The surface this binder covers is made mostly of β-strands, with a little loop at the margins. It offers a hydrophobic patch of methionine, valine and alanine, a run of serines, and a few charged side chains. It belongs to the preprotein translocase subunit SecB from Corynebacterium, and the binder is an 88-residue helical minibinder. All structures and binding effects described here are computed predictions, not experimental measurements.

Target sequence: MGEGTELIISESYSVAKVSAEAKNFSNDGEEIPINVTMTFGVHLADDALGLEVCVNRTGDDADIIAAVRGVYMLSEPATQEQQLEILSSWAGPRTLAATQLKLNELAASIDRAVVPFPKDMESAFAPEAFAEFFG

Starting binder: SAEEIVERVFREKFREIKRLVKEEGMDVEEAKREMAKKGLEEAAEELGVSVEEVRRILREAYERTGSPVLLAILAIVEELEAEEEEES

Modelled complex:
Amino acid sequence: MGEGTELIISESYSVAKVSAEAKNFSNDGEEIPINVTMTFGVHLADDALGLEVCVNRTGDDADIIAAVRGVYMLSEPATQEQQLEILSSWAGPRTLAATQLKLNELAASIDRAVVPFPKDMESAFAPEAFAEFFG
Amino acid sequence: SAEEIVERVFREKFREIKRLVKEEGMDVEEAKREMAKKGLEEAAEELGVSVEEVRRILREAYERTGSPVLLAILAIVEELEAEEEEES
């Protein structure tokens, strides 16, 4: 737990995008190849942070997209270092988890299996990944 | 412009939420609710429009700017709207 995360006084999540399309596919128990990709966007203010995580699952059996926005209110203005800490250690994992839950709800709604995330997907939120949002 | 006035009013309320929580120990959900109500009333009075019109202007301002401050406020305002509709 870092010093930046002590600034957080409120967090909330909203759905930015959902899409689920079942495809006609027949497979007698063989593993279906799927591709899971993640993109995210950041919006910064001194005392609030926004992170949107979008996960796109594609495959022969379905295409499923979910994007969730997390917004974090801070008790006082954060330094760039504190903003990076909040994004990498708190907001990233939490917003990704919310996105994963929504993605799996969508999969269930079209009778498709739980979407496996690559085991190191949370490492995509290393501080370096946010560099382009800090000019 | 109307968006500039709405943005100013709600940025002031956003700062007041933080002050109420940090300096006065107010419950954060209570501070959020009270300041959203005041912001709606003040913006509506200043613009001479309905609270519903202020909500629309706020949503448009968020959609144009992507501001996390405005997103936080919009979330609170929309929750207030939902609660009022359930009570009617």

At the start, the binder's helix 1 rests F14 and I17 against the target's M73, while its K18 and K22 form salt bridges to the target's D47 and E76. Helices 2 and 3 supply hydrogen bonds, from K32 to target S10 and from Y62 to target R69. On helix 4, P68, L71 and A72 cover a stretch of the target running from H43 to V71. Each trial edits the best design so far, called the reference, and is judged against it.

Trial 1 pairs K22H on helix 1 with K32E on helix 2, replacing the lysines that reach target E76 and S10. In silico, the pair should lower affinity for the target, and the reference stays. The edited binder cannot be placed reliably, so there are no new contacts to read. Losing those polar links may be the cost, but neither edit can be singled out.

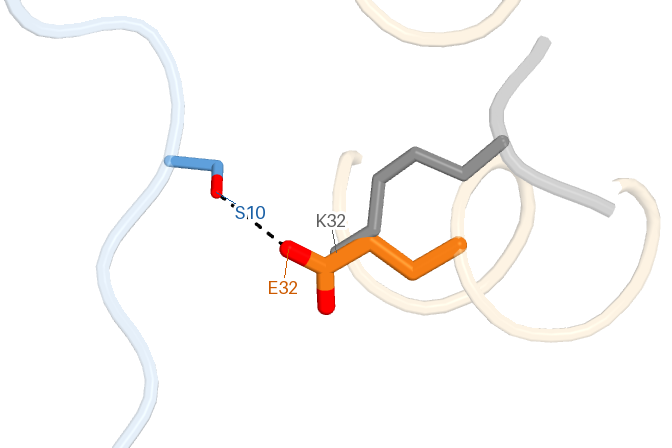
The K32E edit beside target S10, with the old side chain in gray, the new one in orange and the target in blue. In every panel, a dashed line is a polar contact in that particular model; only those that persist from model to model count as bonds in the text.

Trial 2 makes V69T on helix 4, where the valine only grazes target D47 and A48. Applied to the reference, the edit is predicted to disfavor binding and is dropped. Again, no trustworthy bound structure emerges. Threonine is about the size of valine, so its polar hydroxyl is the likelier problem.

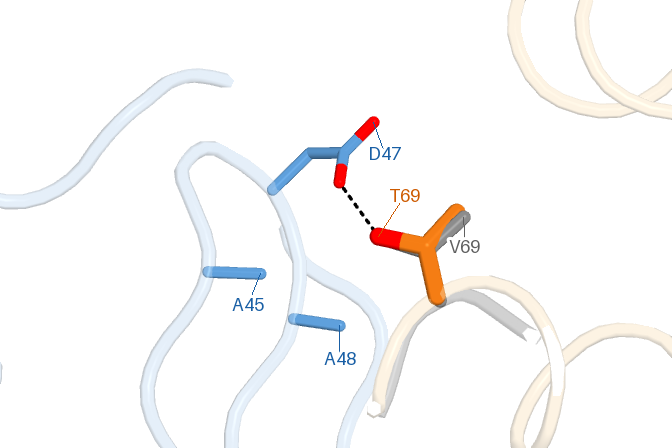
The V69T edit with target A45, D47 and A48.

Trial 3 changes the neighboring residue with P68A. The proline sits against target H43, A48 and L49. With alanine, the modelled interface becomes neither noticeably stronger nor weaker, and the proline stays. Alanine keeps those contacts and also touches target L44, suggesting that another small nonpolar residue can do this job.

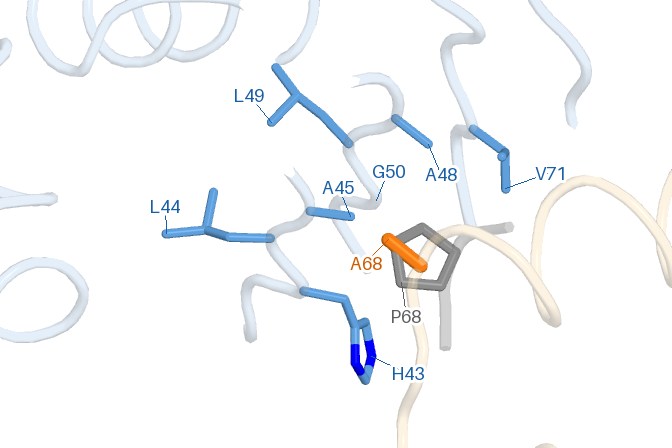
The P68A edit with target H43, L44, A48 and L49 among the surrounding residues.

Trial 4 is F14Y on helix 1, where the phenylalanine ring lies against target D47 and M73. Introduced into this binder, the edit greatly improves predicted binding, and the design becomes the reference. Tyrosine preserves the ring's packing and adds a hydrogen bond to the backbone of D47. Binder K32 also comes into contact with M73. The likely explanation is that the ring already points toward the target's loop, so an added hydroxyl finds a partner without giving up any packing.

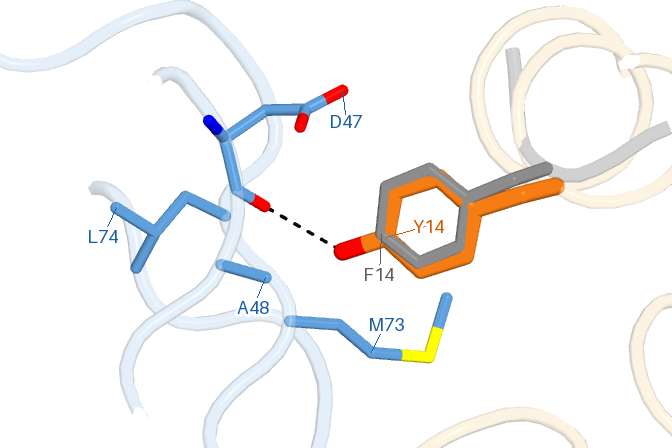
The F14Y edit with target D47, A48, M73 and L74.

Trial 5 makes V28F on helix 2, at a valine that just brushes target I9. The prediction is for much weaker affinity, so the valine stays. The calculation gives no dependable placement of the binder. One possibility is that there is too little room here for an aromatic ring.

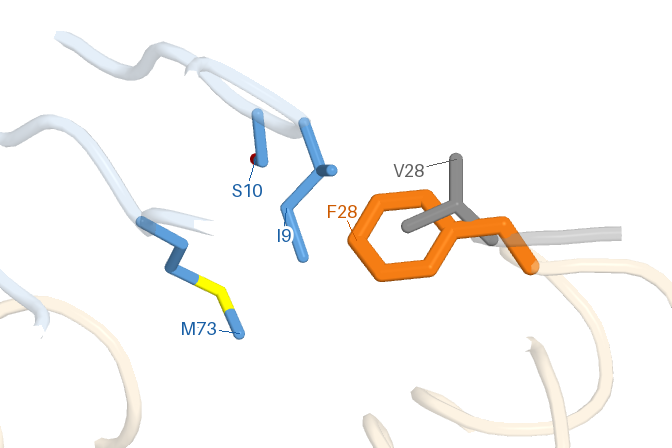
The V28F edit with target I9, S10 and M73.

Trial 6 is A75R on helix 4, where alanine hardly reaches target S12. In silico, this edit should raise affinity, and it is carried forward. Arginine lies along target S12 and S14, hydrogen bonding to S12 and to the backbone of Y13. Binder E79 also gains a hydrogen bond to S12, while K32 loses touch with target M73. The longer side chain seems to engage a strand that alanine leaves mostly uncovered.

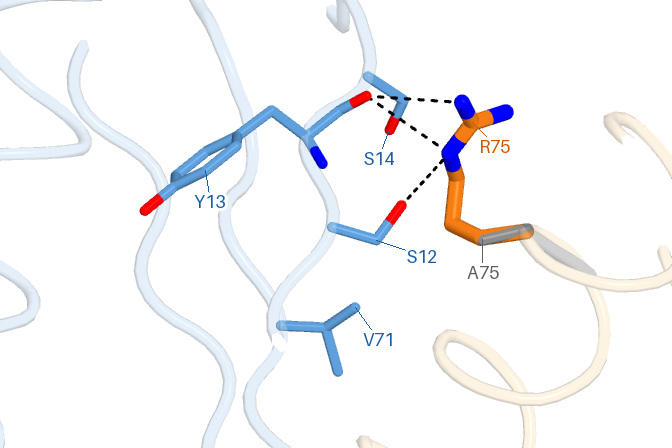
The A75R edit with target S12, Y13, S14 and V71.

Trial 7 makes E86A near the end of helix 4, at a glutamate with no lasting contact to the target. Applied to the reference, it is computed to be roughly neutral for binding and is not kept. The alanine makes no steady contact either, as expected for a position away from the interface.

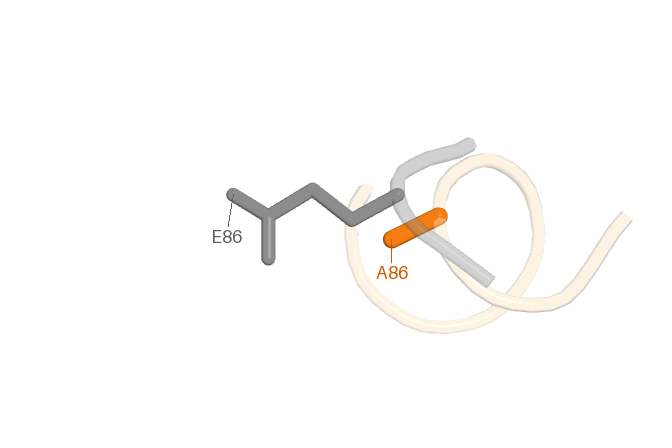
The E86A edit, with no target residue close enough to be drawn.

Trial 8 is K18L on helix 1. This lysine forms a salt bridge with target D47 and leans on S75. Under the edit, the predicted interface is about as strong as before, so the reference is unchanged. Leucine gives up the charge pairing but still packs against D47. Salt bridges near solvent often contribute little net energy, which may be why the exchange comes out even.

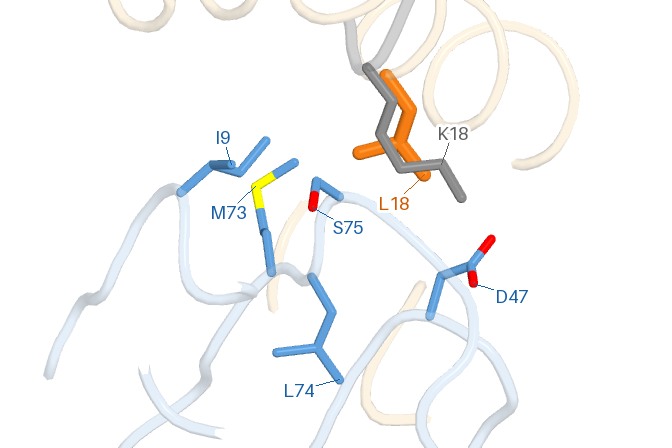
The K18L edit with target I9, D47, M73, L74 and S75.

Trial 9 combines K18L with R75I, replacing both the lysine paired with target D47 and the arginine bonded to target S12 and Y13. Together, the edits improve predicted binding, and both enter the reference. L18 now touches target I9 as well as D47, and I75 lies across target S12, Y13 and S14. Binder E79 loses its hydrogen bond to S12, but K32 gains one and returns to target M73.

Since K18L alone changes little, the gain appears to need R75I, though it may depend on the combination. A branched hydrocarbon can fit closely against a strand's backbone and short side chains, even when those side chains are polar.

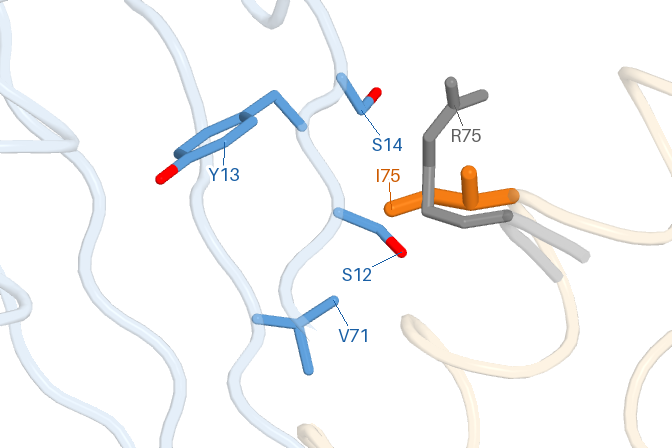
The R75I edit with target S12, Y13, S14 and V71.

Trial 10 applies V28F to the new reference, where the valine lightly touches target I9 and S10. Predicted affinity falls sharply, and the edit is discarded. This time the contacts can be read: phenylalanine presses on target I9, S10 and M73, while binder I17 loses M73 and K32 loses its hydrogen bonds to S10 and S12. The ring appears to win its contacts by displacing more useful ones, which also fits trial 5.

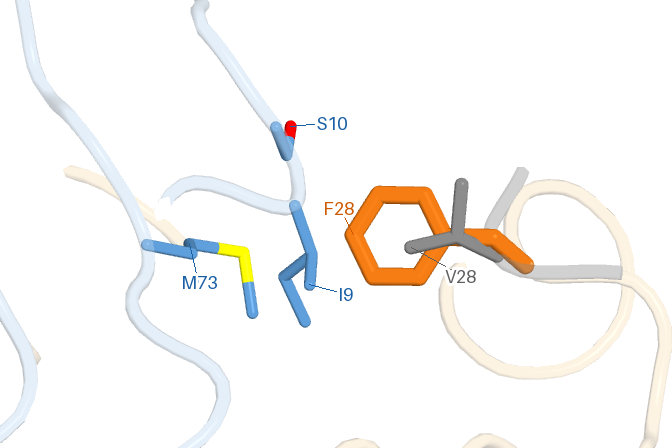
The V28F edit beside target I9, S10 and M73.

Trial 11 brings in V21Y on helix 1 and P68W on helix 4. The valine skims target I9, and the proline rests on target H43, A48 and L49. In silico, the pair should lower affinity substantially, so neither is kept. Y21 packs against I9, while W68 hydrogen bonds to H43 and trades A48 and L49 for target G50, L51, E52, R69 and V71. Binder K22 gains a hydrogen bond to the backbone of target S75, but I17 and K32 both leave M73, and K32 loses its bond to S12. The added bulk may shift the binder on the strands, although this trial cannot divide the blame.

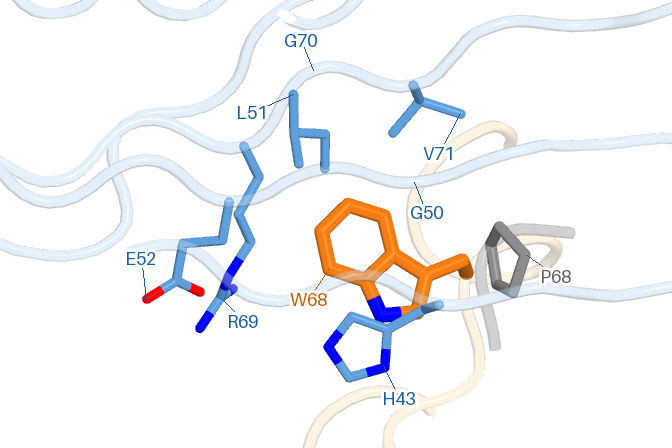
The P68W edit with target H43, G50, L51, E52, R69, G70 and V71.

Trial 12 changes that same proline, against target H43, A48 and L49, with P68T alone. Applied to the reference, it strongly disfavors binding in the model and is dropped. Threonine keeps A48 and L49 and hydrogen bonds to the backbone of H43, but binder A72 loses target V71 and M73, and K32 loses its bond to target S12. Given that alanine is tolerated in trial 3, the trouble is probably threonine's branched, polar side chain more than the missing proline ring.

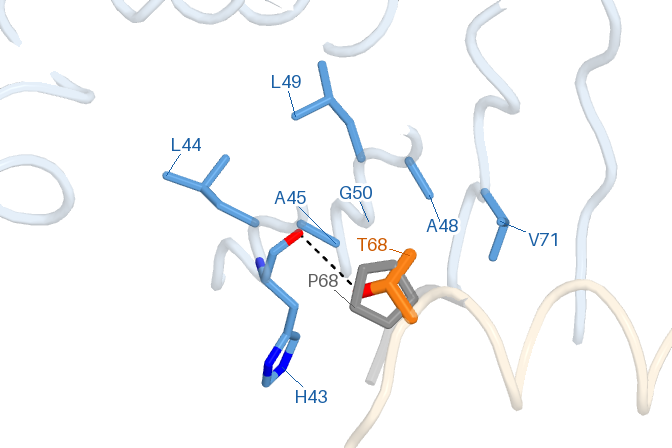
The P68T edit with target H43, A48, L49 and V71 among the surrounding residues.

Trial 13 combines L18K and P68A. The leucine touches target I9 and D47, and the proline still covers H43, A48 and L49. Under these edits, the interface is expected to weaken, and the reference holds. K18 recovers the D47 salt bridge but lacks the I9 contact, while A68 keeps the proline's partners. The backbone of binder G66 gains a hydrogen bond to H43, yet A72 loses target M73 and I75 loses target Y13. Swaps between these residues are each about neutral in earlier designs, so the cost may come from their combination or from the changed surroundings.

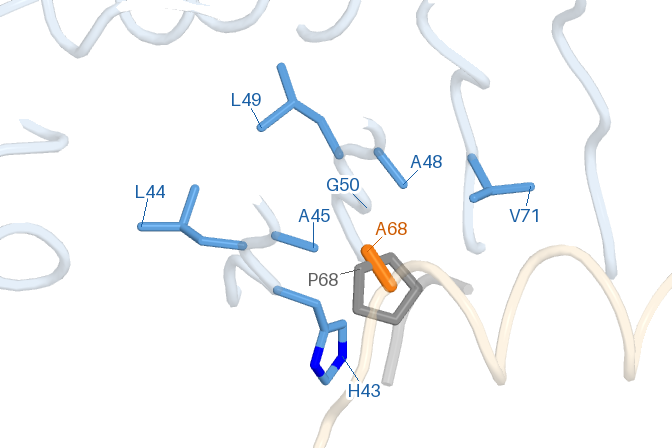
The P68A edit with nearby target residues, including H43, A48 and L49.

Trial 14 is V21F, at the valine on the fringe of target I9. Introduced into this binder, it has little effect on predicted binding and is not adopted. Phenylalanine makes fuller contact with I9, and binder K22 gains a hydrogen bond to the backbone of target S75. The contacts do not explain why these additions bring no benefit. Still, a ring is tolerated here, which points suspicion in trial 11 toward the tryptophan without proving it.

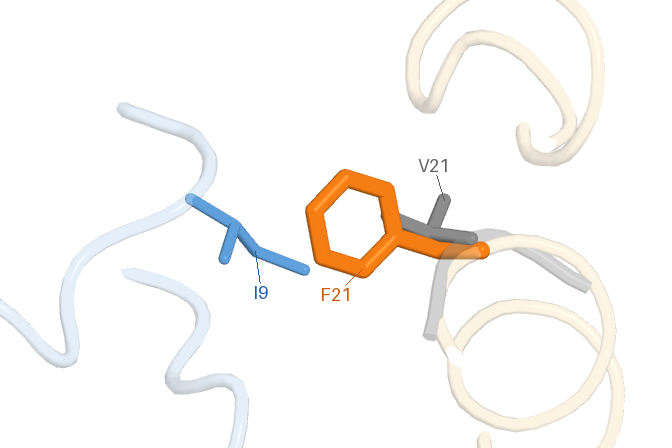
The V21F edit beside target I9.

Trial 15 makes Y14L, replacing the tyrosine that lies against target D47 and M73 and bonds to the D47 backbone. Computed affinity is far weaker, so tyrosine stays. Leucine retains only the M73 contact. Binder I17 and K32 both lose M73, though L18 picks up target S75. Hydrophobic character alone seems insufficient at this position.

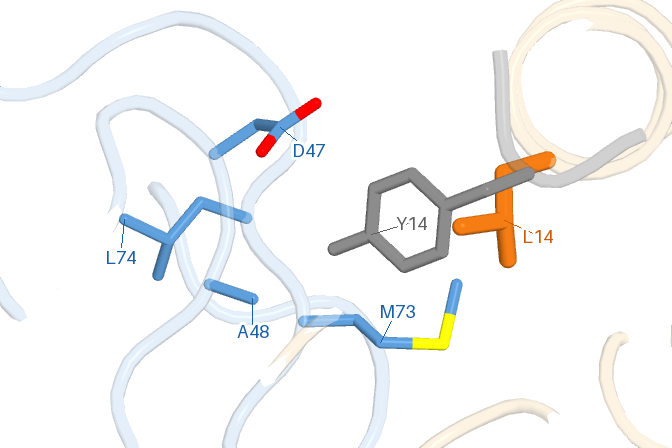
The Y14L edit with target D47, A48, M73 and L74.

Trial 16 is Y14N, at the same tyrosine spanning target D47 and M73. In silico, the edit should lower affinity by a wide margin, and it is not kept. Asparagine hydrogen bonds to D47 but loses the ring's packing. Binder K32 also loses its bond to target S12, while K22 comes to touch target S75. Taken with phenylalanine and leucine, this suggests that the site rewards packing and a hydrogen bond delivered together.

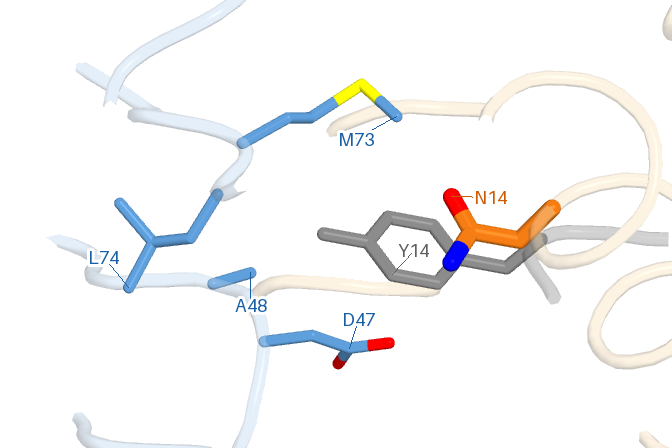
The Y14N edit with target D47, A48, M73 and L74.

The best design overall is the one from trial 9, which differs from the start by F14Y, K18L and A75I. It is predicted to bind far better than the starting binder, and its interface is modelled with confidence.

Final binder: SAEEIVERVFREKYREILRLVKEEGMDVEEAKREMAKKGLEEAAEELGVSVEEVRRILREAYERTGSPVLLAILIIVEELEAEEEEES

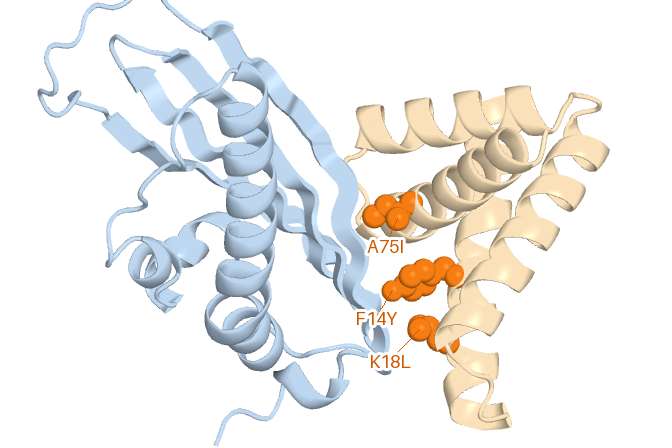
The final complex, with the target in pale blue, the binder in pale orange and the side chains that differ from the start as orange spheres.

For this target, the predictions favor a tyrosine at binder position 14, where it covers target M73 and bonds to the backbone of D47. They also favor a side chain at 75 large enough to reach the target strand from S12 to S14: arginine helps, and isoleucine does better alongside leucine at 18. Binder I17, L71 and A72 complete the packing over target M73 and V71, and K32 and Y62 supply hydrogen bonds to the target's serines and R69, though none of these is tested by an edit of its own.

Elsewhere, the predictions favor compact nonpolar residues, with proline at 68 and valine at 28 and 69. They argue against phenylalanine at 28, threonine at 68 or 69, the V21Y and P68W pair, and the K22H and K32E pair. Above all, they warn against new contacts that come at the expense of the binder's existing hold on target M73 and the serine strand.